Designing an antibody Fv against a VapC toxin

The target is a VapC family toxin from a type II toxin-antitoxin system of an unclassified Brevundimonas, and the sequence may cover just one domain. Its binding site is mostly helical, with adjoining loops and strands.

Target sequence: MSFYFDASALLALLLNEPSAEYVERFMRRHDQTISVSTLCLAECSAAISGLVRMGRRSEAEVTTLLQRLDDWIDIFGDRVAILDTDVEDACGLVRRLDLKLRTPDAIHIAAARRLNARLITLDHPMAQAASLLNLDCINPADTAGEMKD

Starting antibody: VH: EVQLQESGPSLVKPSQTLSLTCSVTGDTLLADYMSWIRKFPGNKLEYMGYIYLREFRFYHPSLKSRISITRDTSKNQHYLQLSSVTTEDTATYYCANLALSYWGEGTLVTVSA VL: DIVLTQSPATLSVTPGDSVSLSCRASQSVKKKFHWYQQKSHESPRLLIKYASTRESGIPSRFSGSGSGTDFTLSINSVETEDFGMYFCQQTHNRTFTFGGGTKLEIK

Numbering runs sequentially along each chain. Antibody residues carry the label VH or VL, and unlabelled residues belong to the target. Each candidate is compared with the parent, the best design so far. All structures and binding changes come from a computational model assessing predicted interfaces, and none is measured.

1. If the parent acquires aspartate in place of VH Tyr52 and tyrosine in place of VH Glu55, which way does binding move? Prediction: downward, most likely. VH Tyr52 rests against Leu13, Trp72 and Phe76, whereas the aspartate gives up those contacts and brings its negative charge near Glu24. VH Tyr55 loses the glutamate's salt bridge to Arg25 and finds no lasting partner. Charge repulsion is a plausible cost, though either replacement could contribute. The parent stays.

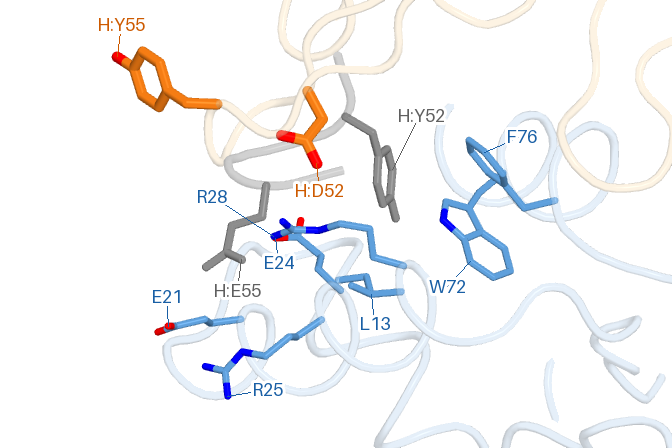
VH Tyr52 to aspartate and VH Glu55 to tyrosine near Glu24, Arg25, Trp72 and Phe76, with old side chains gray, new ones orange and target residues blue. The close-ups each come from a single predicted structure, whose polar contacts are dashed; some don't hold up in repeat predictions, and the text doesn't count them.

2. How does serine in place of VH Glu55 alter the interaction? Prediction: it is essentially unaltered. Serine keeps the backbone hydrogen bond to Glu24 and trades the Arg25 salt bridge for a hydrogen bond to Arg28. It also removes a negative charge near Glu21, so gains and losses may cancel. The replacement is not kept.

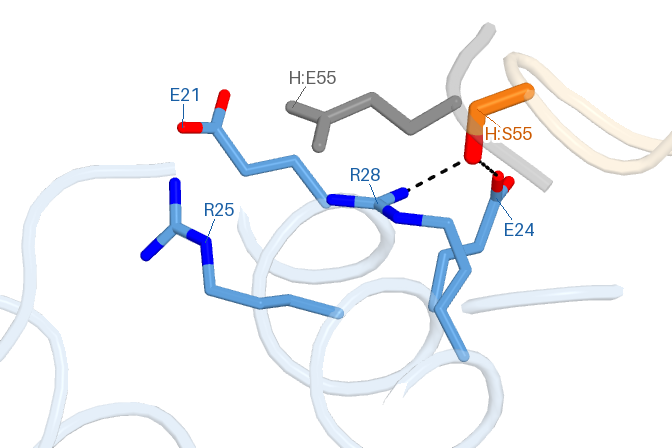
VH Glu55 to serine, with Glu21, Glu24, Arg25 and Arg28.

3. Do threonine in place of VH Tyr50 and arginine in place of VH Leu53 tighten or loosen the grip? Prediction: neither, likely. Threonine loses the tyrosine's contact with Phe76. Arginine, like leucine, lies against Asn16 and Glu24, and it adds a hydrogen bond to the first and a salt bridge to the second. However, it leaves Leu13 and sits near the positive Arg68, which may offset those gains. The parent stands.

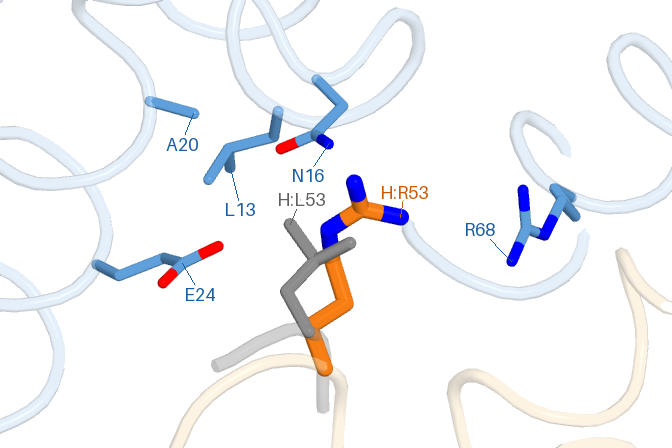
VH Leu53 to arginine, with Leu13, Asn16, Glu24 and Arg68.

4. With valine in place of VH Ala31 and threonine in place of VH Ser101, does the candidate bind better or worse? Prediction: better than the parent. Neither position touches the target steadily, before or after. Elsewhere, VL His34 and VL Thr91 gain hydrogen bonds to Asp74, while VH Asp32 loses its salt bridge to Arg68. The contacts do not explain the gain, which may be indirect. This candidate becomes the parent.

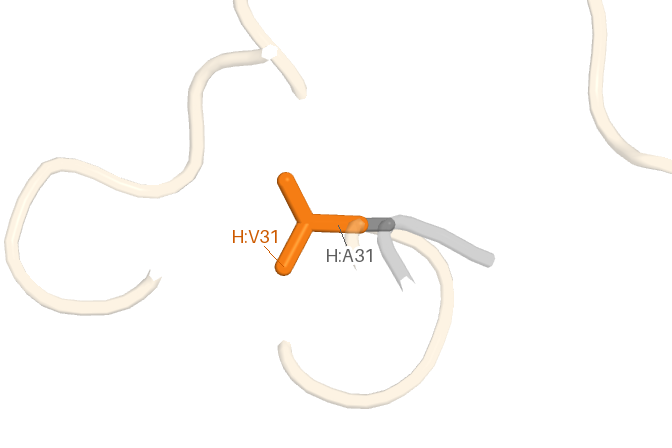
VH Ala31 to valine, with no target residue close enough to draw.

5. Which way does binding move with serine in place of VH Tyr52? Prediction: upward, most likely. The ring's contacts with Trp72 and Phe76 give way to a hydrogen bond from serine to Glu24. The antibody shifts on the target, VH Tyr33 also bonds to Glu24, and VH Asp32 regains its salt bridge to Arg68. A small, neutral hydrogen-bond donor seems to suit this acidic neighbour, which the aspartate of candidate 1 would repel. Serine is carried forward.

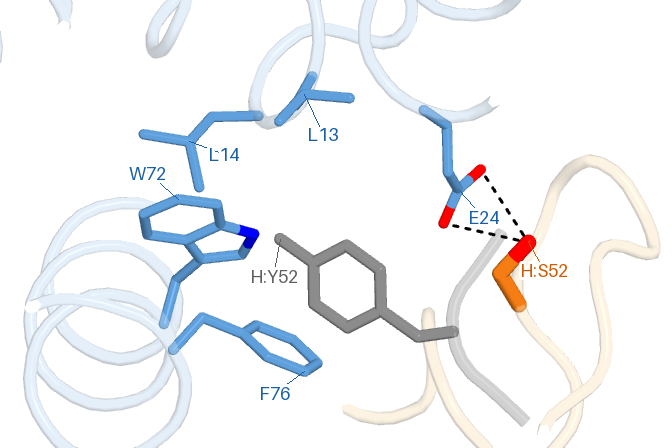
VH Tyr52 to serine, with Glu24, Trp72 and Phe76.

6. How do isoleucine in place of VH Leu29 and glutamate in place of VL Phe96 alter the interaction? Prediction: it is greatly diminished. VH Leu29 nestles against Glu61, Thr64 and Leu65, with its backbone hydrogen-bonded to Arg68. Isoleucine, which branches nearer the backbone, keeps only Thr64. VL Glu96 scarcely reaches Ile75, setting a charge where a ring met a nonpolar surface. Either loss could matter, and both replacements are dropped.

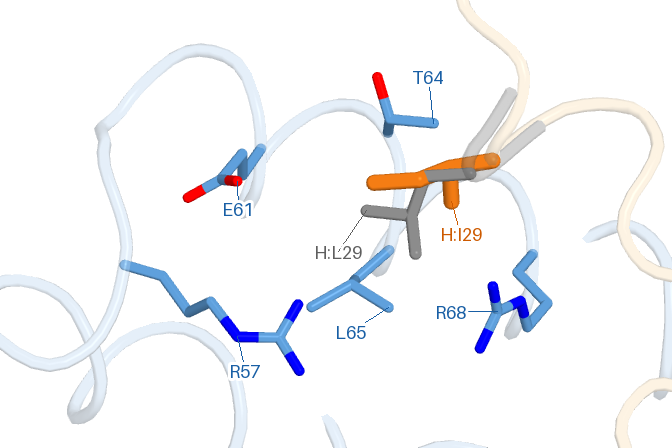
VH Leu29 to isoleucine, with Glu61, Thr64, Leu65 and Arg68.

7. Does alanine in place of VH Leu53 tighten or loosen the grip? Prediction: it loosens it greatly. Leucine leans on Asn16, which alanine only grazes, and neighbouring VH Arg54 loses a hydrogen bond to that same residue. Since arginine is tolerated here in candidate 3, albeit in an earlier parent with a second replacement, the position probably needs length more than leucine in particular. Leucine stays.

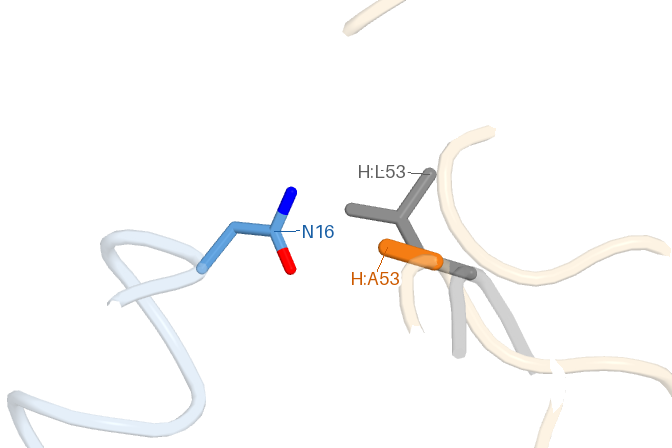
VH Leu53 to alanine, beside Asn16.

8. With alanine in place of VH Leu30 and arginine in place of VL Lys30, is binding better or worse? Prediction: better than the parent. Alanine largely withdraws from the leucine's contacts with Thr64 and Gln67. VL Arg30 keeps the salt bridge to Asp78 and also lies against that residue, as its broad guanidinium group allows. VH Arg54 gains contact with Pro18 and a hydrogen bond to the Asn16 backbone. The credit cannot be divided, and both replacements enter the parent.

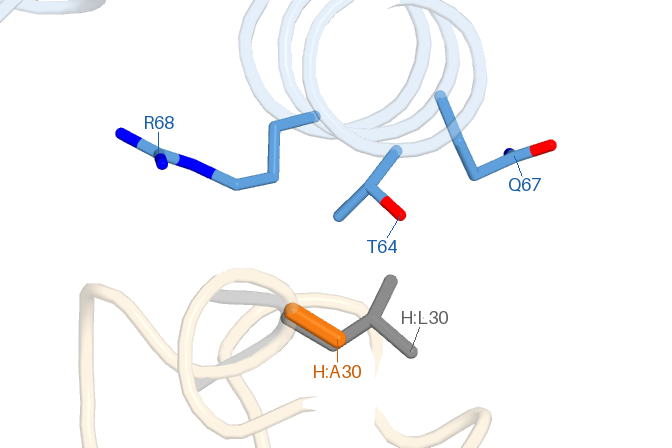
VH Leu30 to alanine, with Thr64, Gln67 and Arg68.

9. If the parent acquires proline in place of VL Asn93, where does binding go? Prediction: probably nowhere. Proline still touches Asp31 but, having no hydrogen-bond donor, loses the asparagine's bonds to Asp31 and Thr33. VL Arg94 gains a bond to the Met27 backbone. The lost bonds appear dispensable or compensated, and the parent is retained.

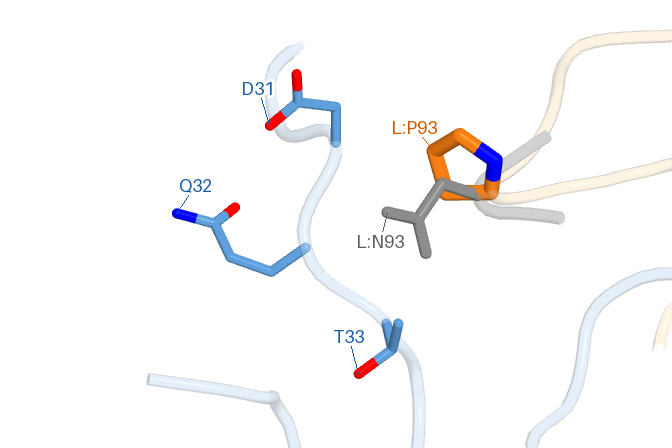
VL Asn93 to proline, with Asp31, Gln32 and Thr33.

10. How does threonine in place of VH Asp27 alter the interaction? Prediction: it stays about the same. The aspartate's hydrogen bond to Thr64 disappears, and threonine makes no stable contact. That bond may be worth little, as is common where water can take its place. The parent is unchanged.

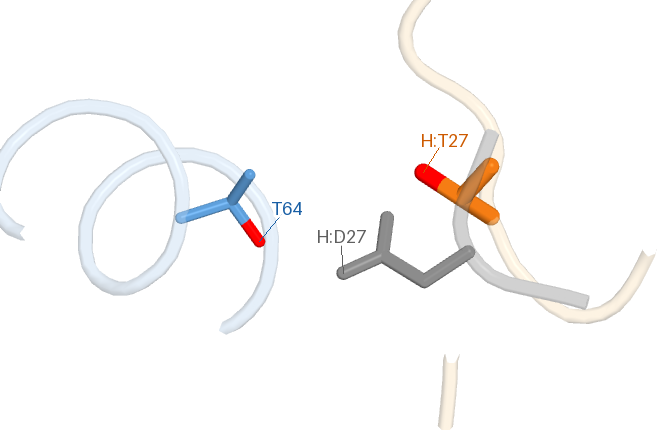
VH Asp27 to threonine, near Thr64.

11. Do serine in place of VH Asp32 and tyrosine in place of VH Leu98 tighten or loosen the grip? Prediction: they loosen it sharply. Serine reduces the Arg68 salt bridge to a hydrogen bond. VH Leu98 touches both Ile75 and Phe76, but tyrosine keeps only Phe76. VH Tyr33 also parts from Trp72 and Phe76, and VH Tyr50 from Phe76, suggesting a disturbed hydrophobic cluster. Neither replacement is kept.

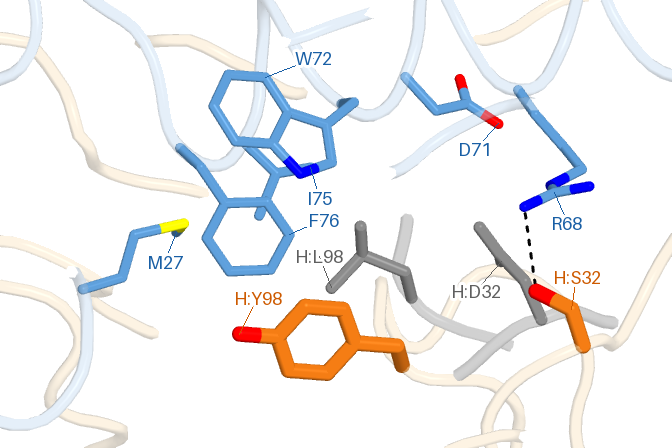
VH Leu98 to tyrosine and VH Asp32 to serine, with Arg68, Trp72, Ile75 and Phe76.

12. With valine in place of VH Leu29 and tryptophan in place of VH Ala30, is binding better or worse? Prediction: far worse than the parent. Valine holds Thr64 and the backbone bond to Arg68 but, like isoleucine, misses Glu61 and Leu65. Tryptophan merely brushes Arg68 despite its bulk. The recurring loss suggests that leucine's reach matters, although the tryptophan may share the blame. The parent stays.

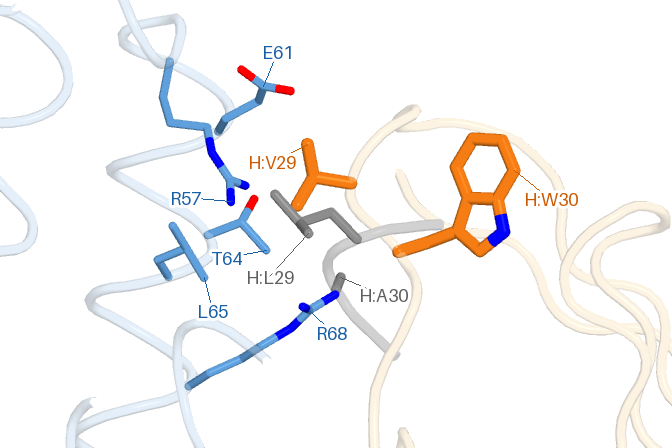
VH Leu29 to valine and VH Ala30 to tryptophan, with Glu61, Thr64, Leu65 and Arg68.

13. Which way does binding move with phenylalanine in place of VH Leu98 and tyrosine in place of VL Phe96? Prediction: steeply downward. Both original residues touch Ile75 and Phe76, and both newcomers keep only Phe76. VH Tyr33 and VH Tyr50 lose the same contacts as in candidate 11. This patch appears to demand a particular shape as well as hydrophobicity. The candidate is set aside.

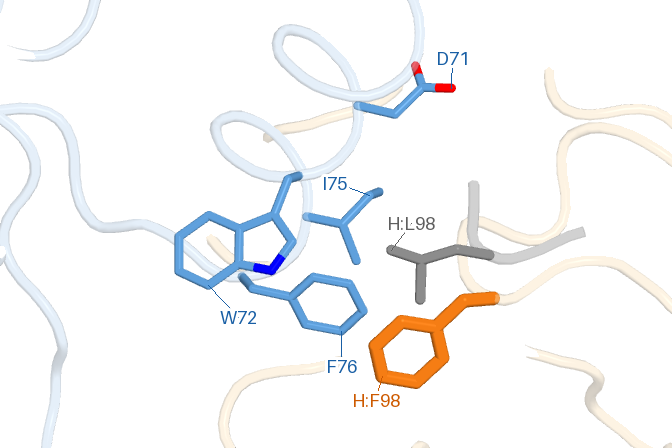
VH Leu98 to phenylalanine, with Trp72, Ile75 and Phe76.

14. How do glutamate in place of VH Asp27 and glutamine in place of VH Leu98 alter the interaction? Prediction: it is severely diminished. Glutamate loses the hydrogen bond to Thr64, a loss tolerated in candidate 10, so suspicion falls on the glutamine. Though close to leucine in size, it is polar and misses Ile75, and the same tyrosine contacts vanish again. The parent remains.

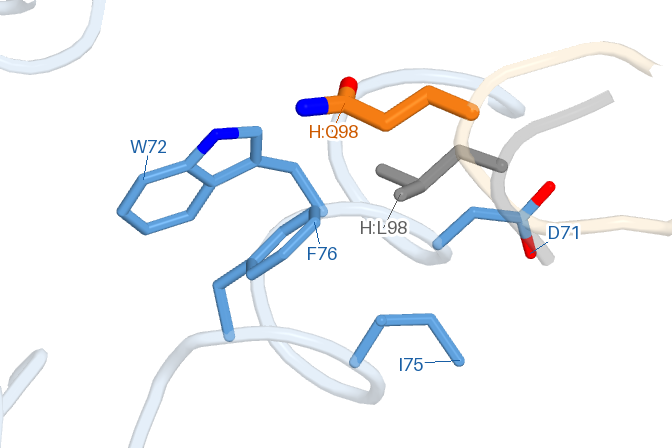
VH Leu98 to glutamine, with Trp72, Ile75 and Phe76.

15. Do aspartate in place of VH Leu29 and asparagine in place of VL Lys49 tighten or loosen the grip? Prediction: they loosen it. Aspartate forfeits the leucine's contacts and puts a negative charge near Glu61. In the framework, VL Asn49 offers Asp74 a hydrogen bond where lysine forms a salt bridge. Both changes plausibly hurt, and neither is adopted.

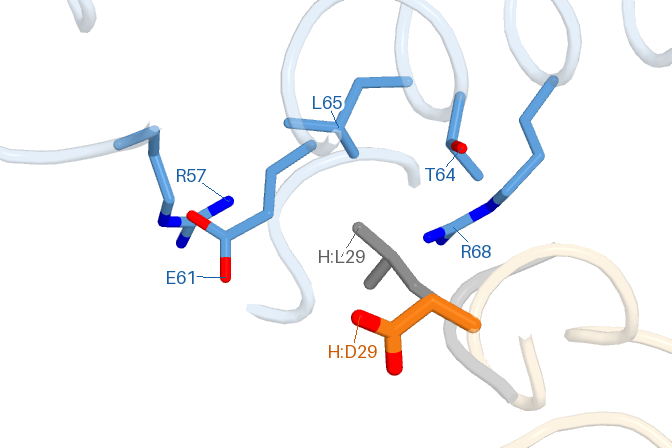
VH Leu29 to aspartate, with Glu61, Thr64, Leu65 and Arg68.

The best design overall is candidate 8, which carries VH Ala30, VH Val31, VH Ser52, VH Thr101 and VL Arg30. It has a confidently modelled interface and is predicted to bind far better than the starting antibody.

Final sequence: VH: EVQLQESGPSLVKPSQTLSLTCSVTGDTLAVDYMSWIRKFPGNKLEYMGYISLREFRFYHPSLKSRISITRDTSKNQHYLQLSSVTTEDTATYYCANLALTYWGEGTLVTVSA VL: DIVLTQSPATLSVTPGDSVSLSCRASQSVRKKFHWYQQKSHESPRLLIKYASTRESGIPSRFSGSGSGTDFTLSINSVETEDFGMYFCQQTHNRTFTFGGGTKLEIK

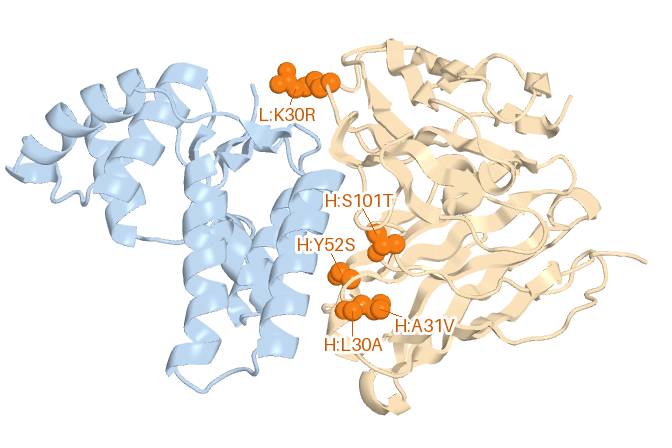
The final complex, with the target pale blue, the antibody pale orange and side chains that differ from the start as orange spheres.

What does this target want from a binder? The predictions favor a closely fitted hydrophobic cover for Trp72, Ile75 and Phe76, supplied by VH Tyr33, VH Leu98 and VL Phe96. They also favor VH Leu29 reaching Glu61 and Leu65. The evidence for both leucines and the phenylalanine comes from paired replacements, but it is consistent. Single replacements support a small hydrogen-bond donor at VH 52 facing Glu24, and a long side chain at VH 53 against Asn16.

Around these contacts, the favored design pairs opposite charges: VH Asp32 with Arg68, VL Lys49 with Asp74, and VL Arg30 with Asp78. VH 27, VH 55 and VL 93 each tolerate a change. The predictions argue against acids beside Glu24 or Glu61, rings or polar groups at VH 98, added polarity at VL 96, isoleucine or valine at VH 29, and trimming VH 53 to alanine.